# Minibinder substitutions at the interface with a GTP-binding protein

The target is a GTP-binding protein.

Target sequence: MNIMDKQQVTLSRIQFIADVSQAAQCSATELLIAMSLISDLAGQVLPDNDYQEIFYPVDSQVPR

Starting minibinder: MDIADRLQAEIDEYAETLGPEAVETQRRVVRRLRRHHHHHHHVDERLDFAGRLADRLVERGVIDEDQRIVVTFGLFEVIAAAA

Predicted starting complex, target first:
Amino acid sequence: MNIMDKQQVTLSRIQFIADVSQAAQCSATELLIAMSLISDLAGQVLPDNDYQEIFYPVDSQVPR
Amino acid sequence: MDIADRLQAEIDEYAETLGPEAVETQRRVVRRLRRHHHHHHHVDERLDFAGRLADRLVERGVIDEDQRIVVTFGLFEVIAAAA
């Protein structure tokens, strides 16, 4: 099975941007451009209202 | 000259090195960037970033000049996908 889904391709693109930005030792301004690219790529595969994953609301107890 | 015109010129310059499938892919990238250009003012910054990044990777010895072409056009594909 050689079908690569859209999410896997997008994660590979995000990793690529992060890796080459570090290898190039980008300036602070350049890193902001890289982060904006990563944010846009992630947004294309995430649901619009999926910010709840940031807070990790699973049943596992997180006492602090 | 806007950034999409610069990319088209680089595609034409490196067409023999890229091969016909890569040229086709990059022409689709140019069309997508032109379609979204007025809605995403930072696209020009992203394209300039891509060129500077690839050049710097060569200068630092992370990649060689043959790899620079691959990295540059890979970054253009990512920018078009994000647009």

Every structure and every effect on binding described here comes from computation, with no experimental measurement behind it.

## The face formed by binder helices 3 and 4

F49K scores far below the starting design, which remains the incumbent, meaning the best design so far and the parent of the next mutant. Binder F49 projects from helix 3 and rests against target E30, I33, A34 and L37. The lysine mutant cannot be placed reliably on the target, so its contacts are unknown. Lysine could in principle pair with target E30, but the rest of this patch is nonpolar and probably suits an aromatic ring much better than a charge.

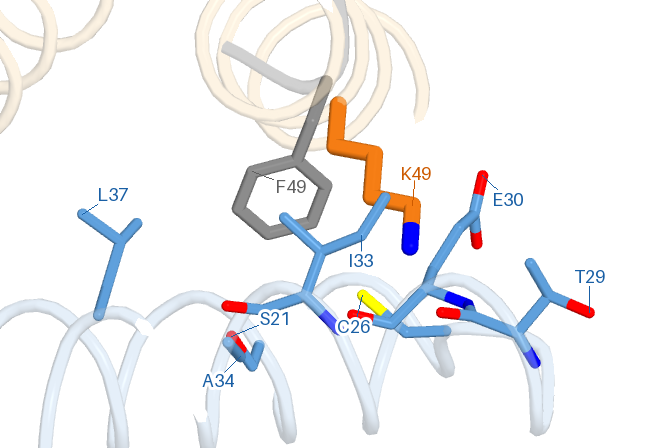
F49K is overlaid on the incumbent's pose, with the old side chain in gray, the new one in orange and target residues, including E30, I33, A34 and L37, in blue. The close-ups each come from a single predicted structure, whose polar contacts are dashed; the text counts only contacts that most of the models share.

With I79V, predicted binding is essentially unchanged, and the incumbent keeps its isoleucine. Binder I79, in helix 4, lies against target L37, which the shorter valine only grazes. Elsewhere, binder F49 picks up target I17 and C26, while binder V78 loses target I17 and binder R60 loses its hydrogen bond to the backbone of target A23. The interface seems able to absorb a small, nonpolar trim here.

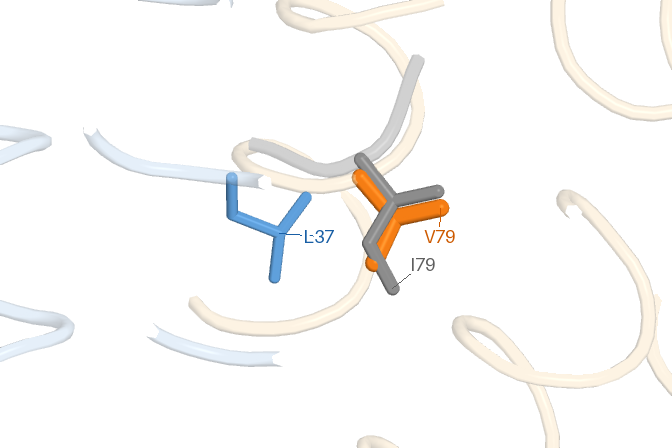
I79V is shown beside target L37.

R56E+L57M+R60M+V78M is predicted to impair binding severely and is dropped. In the incumbent, binder R56 forms a salt bridge with target E30, and binder R60 hydrogen-bonds to target Q25 and the A23 backbone. Binder L57 covers target V20, A23 and A24, while binder V78 meets target R13, I17 and L41. The mutant has no dependable bound model. A glutamate facing target E30 is a plausible source of repulsion, but its effect cannot be separated from those of the three methionines.

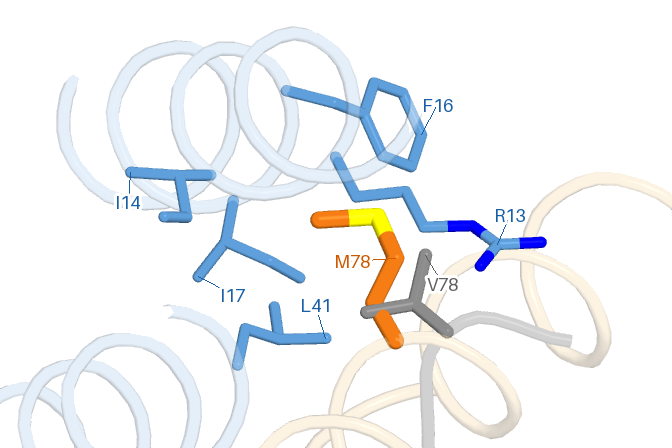
V78M is overlaid on the incumbent's pose among target R13, I14, F16, I17 and L41.

Predicted binding is greatly reduced by R52E+A81S, so neither substitution is kept. Binder R52, in helix 3, also forms a salt bridge with target E30, and binder A81, in helix 4, hydrogen-bonds through its backbone to target Q44. Where the mutant would sit is uncertain. Serine retains the backbone atoms needed for that hydrogen bond, which makes the charge reversal the likelier cause, although it is not tested alone.

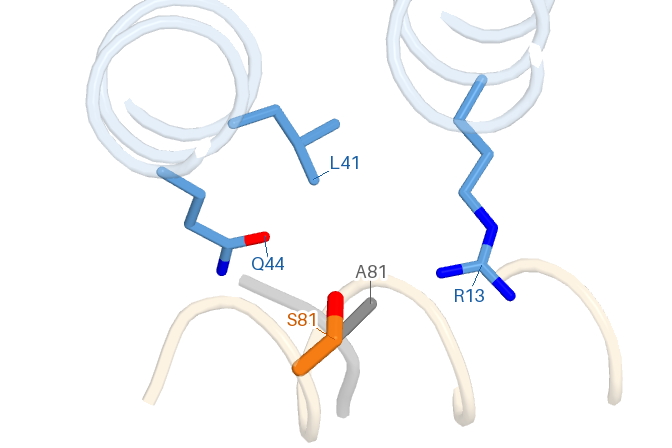
A81S appears with target R13, L41 and Q44.

R32E+R46A+L75I+A82S scores far below the incumbent and is set aside. Binder R46 ordinarily hydrogen-bonds to target S36, leans on target L37 and forms a salt bridge with target D40. Binder L75 contacts target F16, binder A82 meets target L41 and Q44, and binder R32 just reaches target Q44 from helix 2. No trustworthy complex emerges for the mutant. Alanine cannot reproduce the arginine's polar network, which may explain the loss, but any of the four substitutions could contribute.

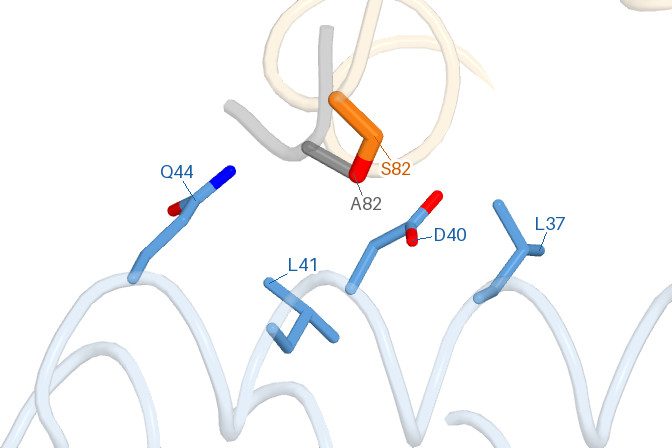
A82S is drawn with target L37, D40, L41 and Q44.

F49Q is predicted to be very harmful, and the phenylalanine stays. Glutamine is uncharged, yet this mutant also lacks a well-defined position on the target. The charge of lysine is therefore unlikely to be the whole explanation for F49K. A polar amide appears to be another poor replacement for a ring lying across target I33, A34 and L37.

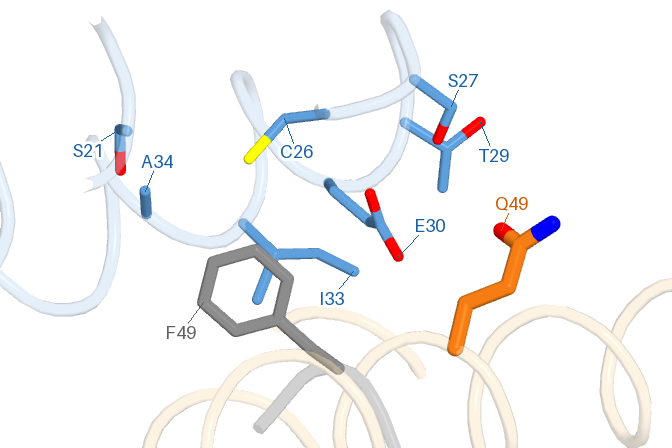
F49Q is shown near target residues including C26, E30, I33 and A34.

For F49A, predicted binding is sharply reduced, leaving the incumbent in place. Alanine is nonpolar, but its methyl group cannot span the surface from target E30 to L37 as the ring does, and the bound arrangement is again unresolved. Together, the three substitutions suggest that binder position 49 needs both bulk and hydrophobic character.

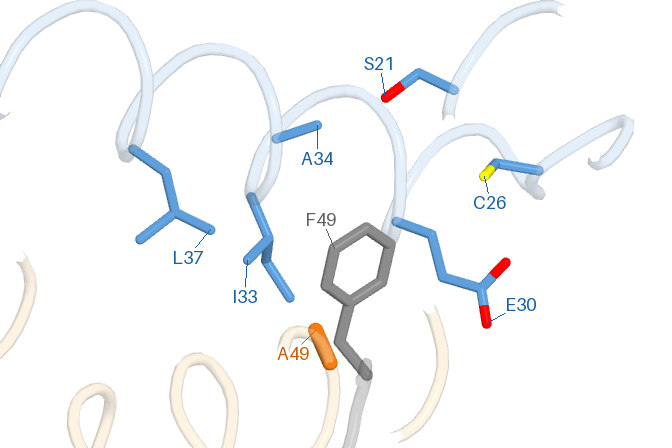
F49A appears with target S21, C26, E30, I33, A34 and L37.

## Binder helix 4 and the target helix around R13 and F16

A4V+E77D is predicted to improve binding and becomes the incumbent. Binder E77, in helix 4, has no lasting contact with the target, whereas D77 forms a salt bridge with target R13. The charge is the same, so the shorter side chain may simply hold its carboxylate in a more useful place. Binder position 4, in helix 1, stays off the interface. Meanwhile, binder F49 gains target I17, and binder V78 loses target I17 and L41. The salt bridge is the most visible explanation, though the two substitutions are only tested together.

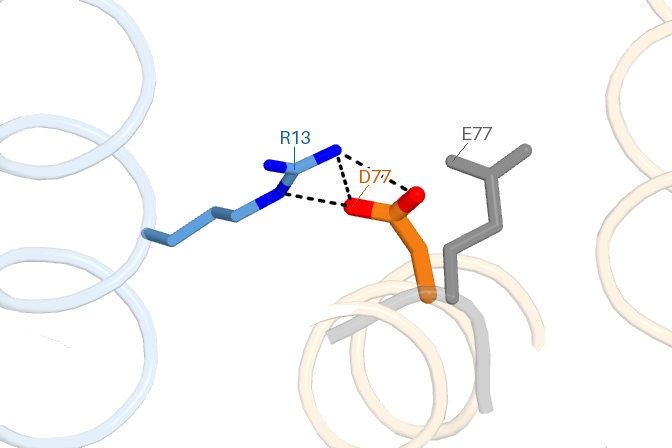
E77D is shown beside target R13.

V71W+V78W scores far below the new incumbent and is discarded. Binder V71 only skims target F16, while W71 lies against target F16 and V20. Binder position 78 exchanges contacts with target R13 and L37 for target R13, F16 and I17. Other contacts disappear: binder F49 with target I17, binder L53 with target A24, and binder A81 with target R13. Two large rings on helix 4 may keep the rest of the binder from seating closely, even though each finds hydrophobic partners.

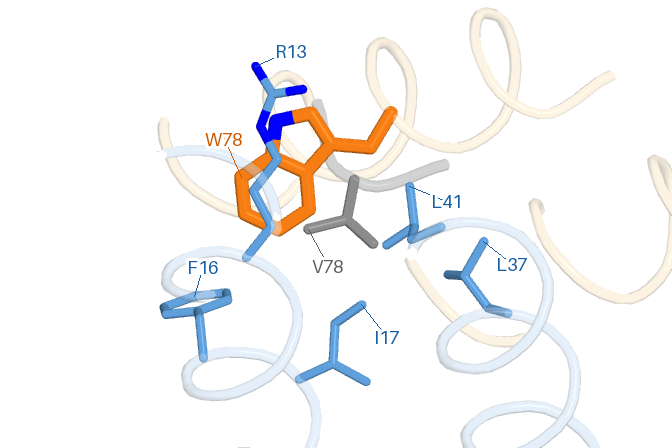
V78W is drawn among target R13, F16, I17, L37 and L41.

R60H+L75M leaves predicted binding about unchanged and is not carried forward. Binder H60 gives up the arginine's hydrogen bonds to target Q25 and the A23 backbone, and only brushes target A24. Binder M75 keeps the leucine's contact with target F16 and extends to target I17. Either those hydrogen bonds contribute little, or the added nonpolar contact offsets their loss.

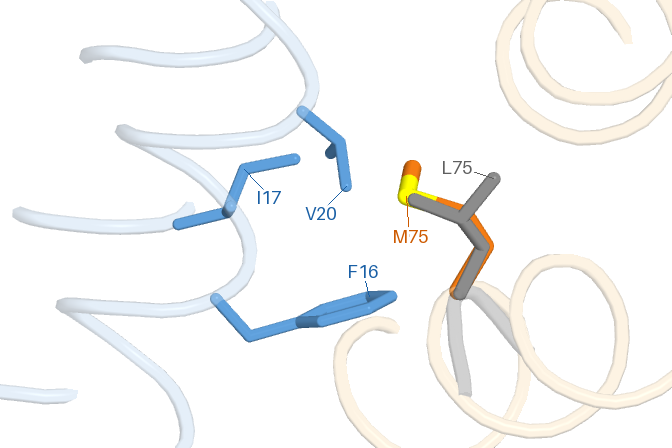
L75M appears with target F16, I17 and V20.

## The end of binder helix 3, near target A23 and A24

V58A is predicted to be harmless but brings no gain, so the incumbent stands. Neither valine nor alanine at this helix 3 position engages the target consistently. Neighboring contacts shift, with binder L53 reaching target C26 and binder R56 hydrogen-bonding to the backbone of target A24, and binder F49 also meets target A34. These additions do not appear to matter much.

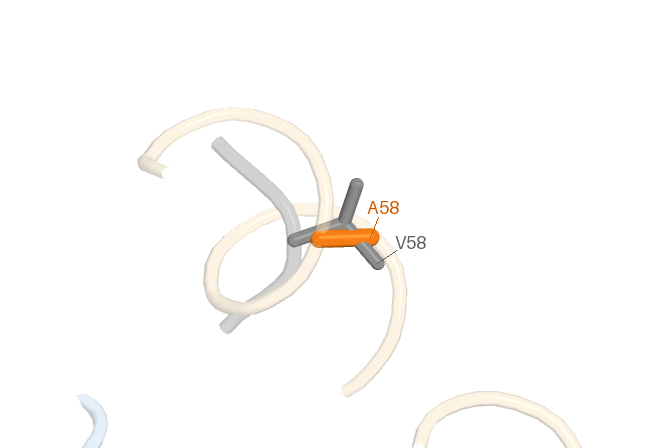
V58A is shown with no target residue close enough to draw.

With I3P+H36R+L57V+V78A, predicted binding is improved, and all four substitutions pass into the incumbent. Binder V57 keeps the leucine's contacts with target A23 and A24 but lets go of target V20. Binder A78 sits against target R13 and I17, where valine meets target R13 and L37. Binder positions 3 and 36, in helices 1 and 2, remain off the interface. Smaller side chains may let the helices settle together more comfortably, but no single substitution can be credited. The contacts gained elsewhere are the same ones seen with V58A, so they are unlikely to explain the improvement by themselves.

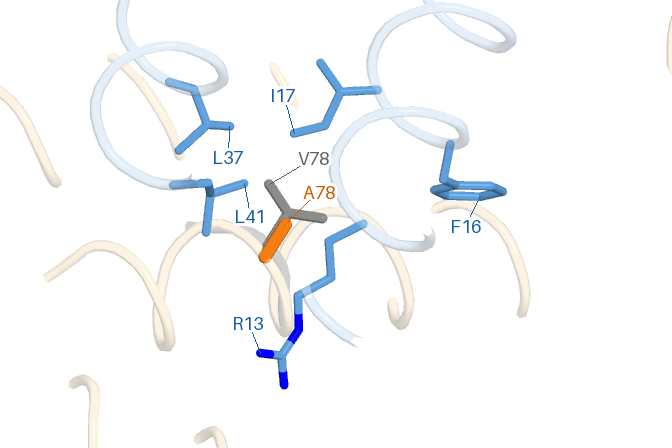
V78A is drawn among target R13, F16, I17, L37 and L41.

V29A+V57L scores below this incumbent and is not kept. The restored leucine contacts target A23 and A24 just as valine does, and binder position 29, in helix 2, has no regular target partner in either form. Nearby, binder R56 loses its hydrogen bond to the backbone of target A24, binder R60 parts from that same alanine, and binder V62 parts from target A23. The leucine might crowd this corner, or A29 might support the binder's fold less well.

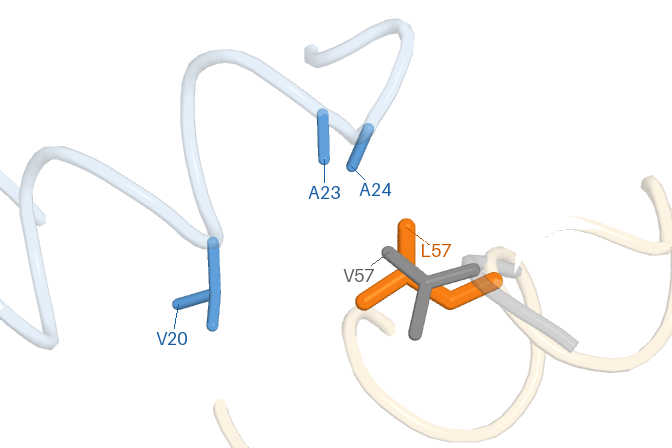
V57L, from V29A+V57L, is shown with target V20, A23 and A24.

For V57L+A83L, predicted binding is roughly unchanged, and the incumbent is retained. Here binder L57 reaches target V20 as well as A23 and A24, while binder R60 and V62 again lose their close fit against those alanines. At the binder's C terminus, L83 makes a backbone hydrogen bond to target Q44, which A83 hardly reaches. Leucine can thus be tolerated at position 57. That points toward V29A in the previous mutant, unless A83L is masking a cost here.

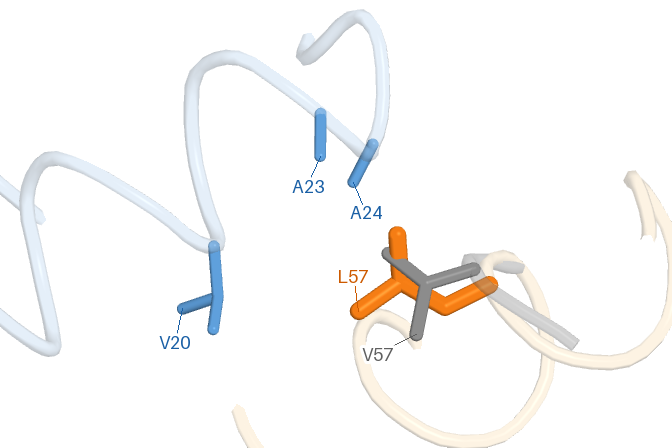
V57L, from V57L+A83L, is shown with target V20, A23 and A24.

## The rim of the interface and the positions behind it

D64S+A83L scores about level with the incumbent and does not replace it. Binder position 64 lies in a loop and has no persistent target contact as aspartate or serine. Binder L83, like the alanine it replaces, makes only a glancing approach to target Q44. Neither position seems to contribute much to the interface in this mutant.

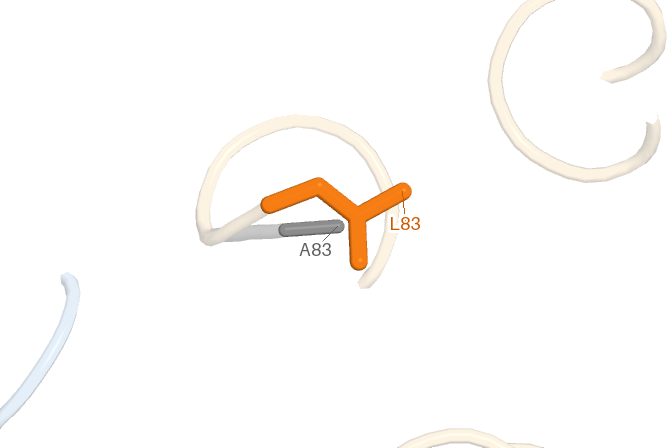
A83L, from D64S+A83L, is shown with no target residue near enough to draw.

L7A+A83L is predicted to impair binding and is dropped. Binder L83 turns the faint contact with target Q44 into a backbone hydrogen bond, and binder position 7, in helix 1, stays clear of the target. The contacts do not explain the decline. Because the other mutants containing A83L are predicted to be harmless, L7A is the likelier cause, perhaps by removing hydrophobic bulk that helps hold the binder together.

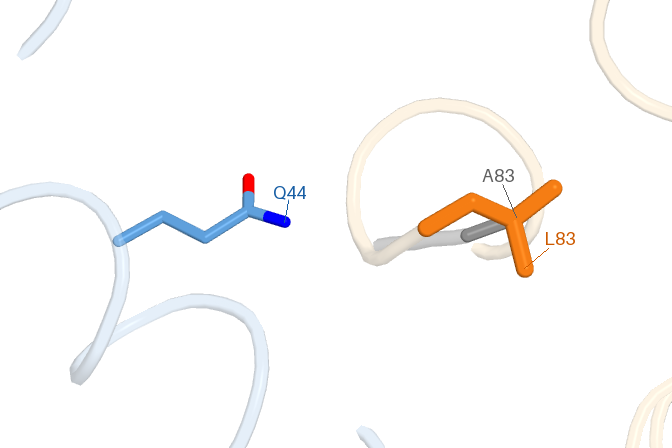
A83L, from L7A+A83L, appears beside target Q44.

G51E is predicted to be helpful and joins the incumbent. Binder position 51 has no stable target contact before or after, so the interface offers no direct explanation. It does lie within helix 3, between binder F49 and R52. Glycine is flexible and forms helices poorly, and glutamate may steady the segment that presents those side chains.

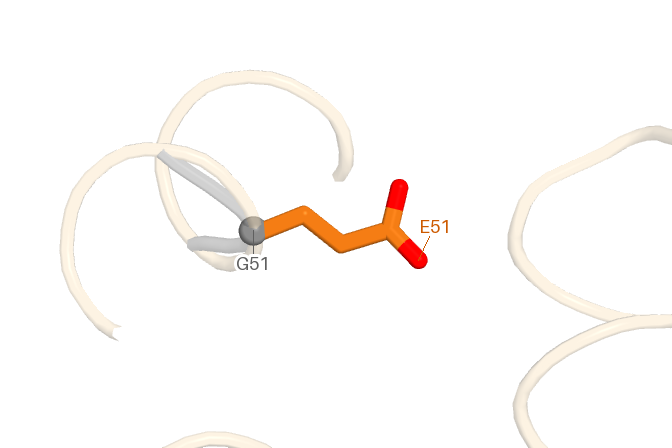
G51E is shown without target residues, as none is close enough to draw.

With D48G, predicted binding is about unchanged, and the aspartate stays. Neither residue at this helix 3 position holds a contact with the target. Introducing a glycine has no evident cost here, so any helix-steadying explanation for G51E would have to depend on the particular position.

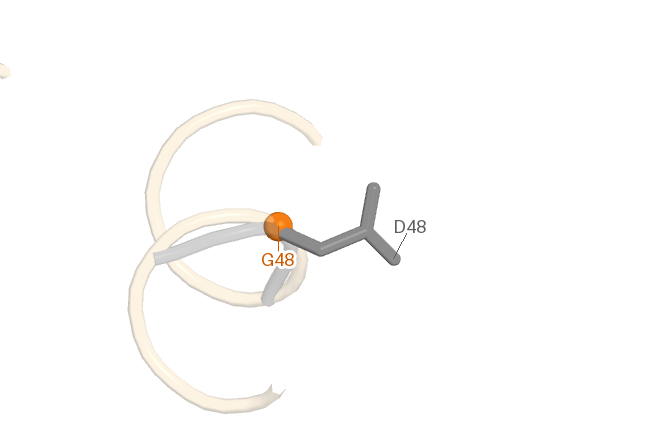
D48G is shown with no target residue within drawing distance.

## The interface as a whole

The best design is the last incumbent, I3P+A4V+H36R+G51E+L57V+E77D+V78A. It scores far above the starting design, and its interface is modelled with confidence.

Final minibinder: MDPVDRLQAEIDEYAETLGPEAVETQRRVVRRLRRRHHHHHHVDERLDFAERLADRVVERGVIDEDQRIVVTFGLFDAIAAAA

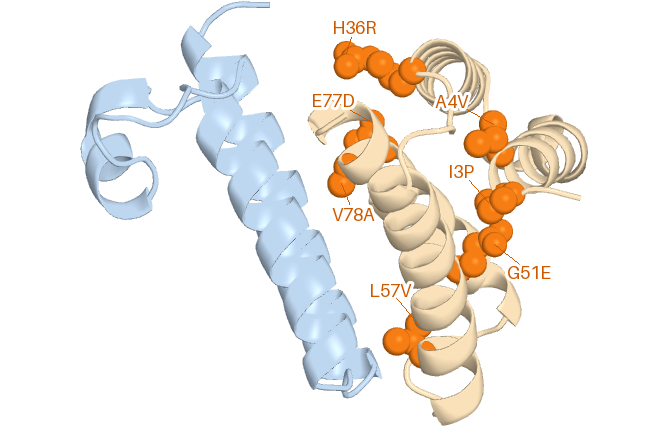
The final complex has the target in pale blue and the binder in pale orange, with side chains that differ from the start as orange spheres.

The predictions favor a large hydrophobic side chain at binder position 49, where phenylalanine lies against target E30, I33 and A34. This is the best-supported preference, since lysine, glutamine and alanine are each predicted to be very harmful on their own. Around it, the favored design has arginines facing the target's acids: binder R46 pairs with target D40, and binder R52 and R56 with target E30. Evidence for these arginines comes only from combined substitutions, and binder R60 appears more replaceable.

The remaining surface seems best served by small or medium nonpolar side chains. Binder L53 and V57 cover the target stretch from V20 to C26, binder V71, L75 and A78 cover the region around target F16 and I17, and binder I79 and A82 meet target L37 and L41, respectively. A short acidic side chain at binder position 77 pairs with target R13, and glutamate is favored over glycine at binder position 51 despite making no lasting contact.

The predictions argue against a small or polar residue at binder position 49. More tentatively, they argue against removing or reversing the charges facing target E30 and D40, placing tryptophans at both binder positions 71 and 78, or trimming binder L7 or V29 to alanine merely because they lie outside the interface.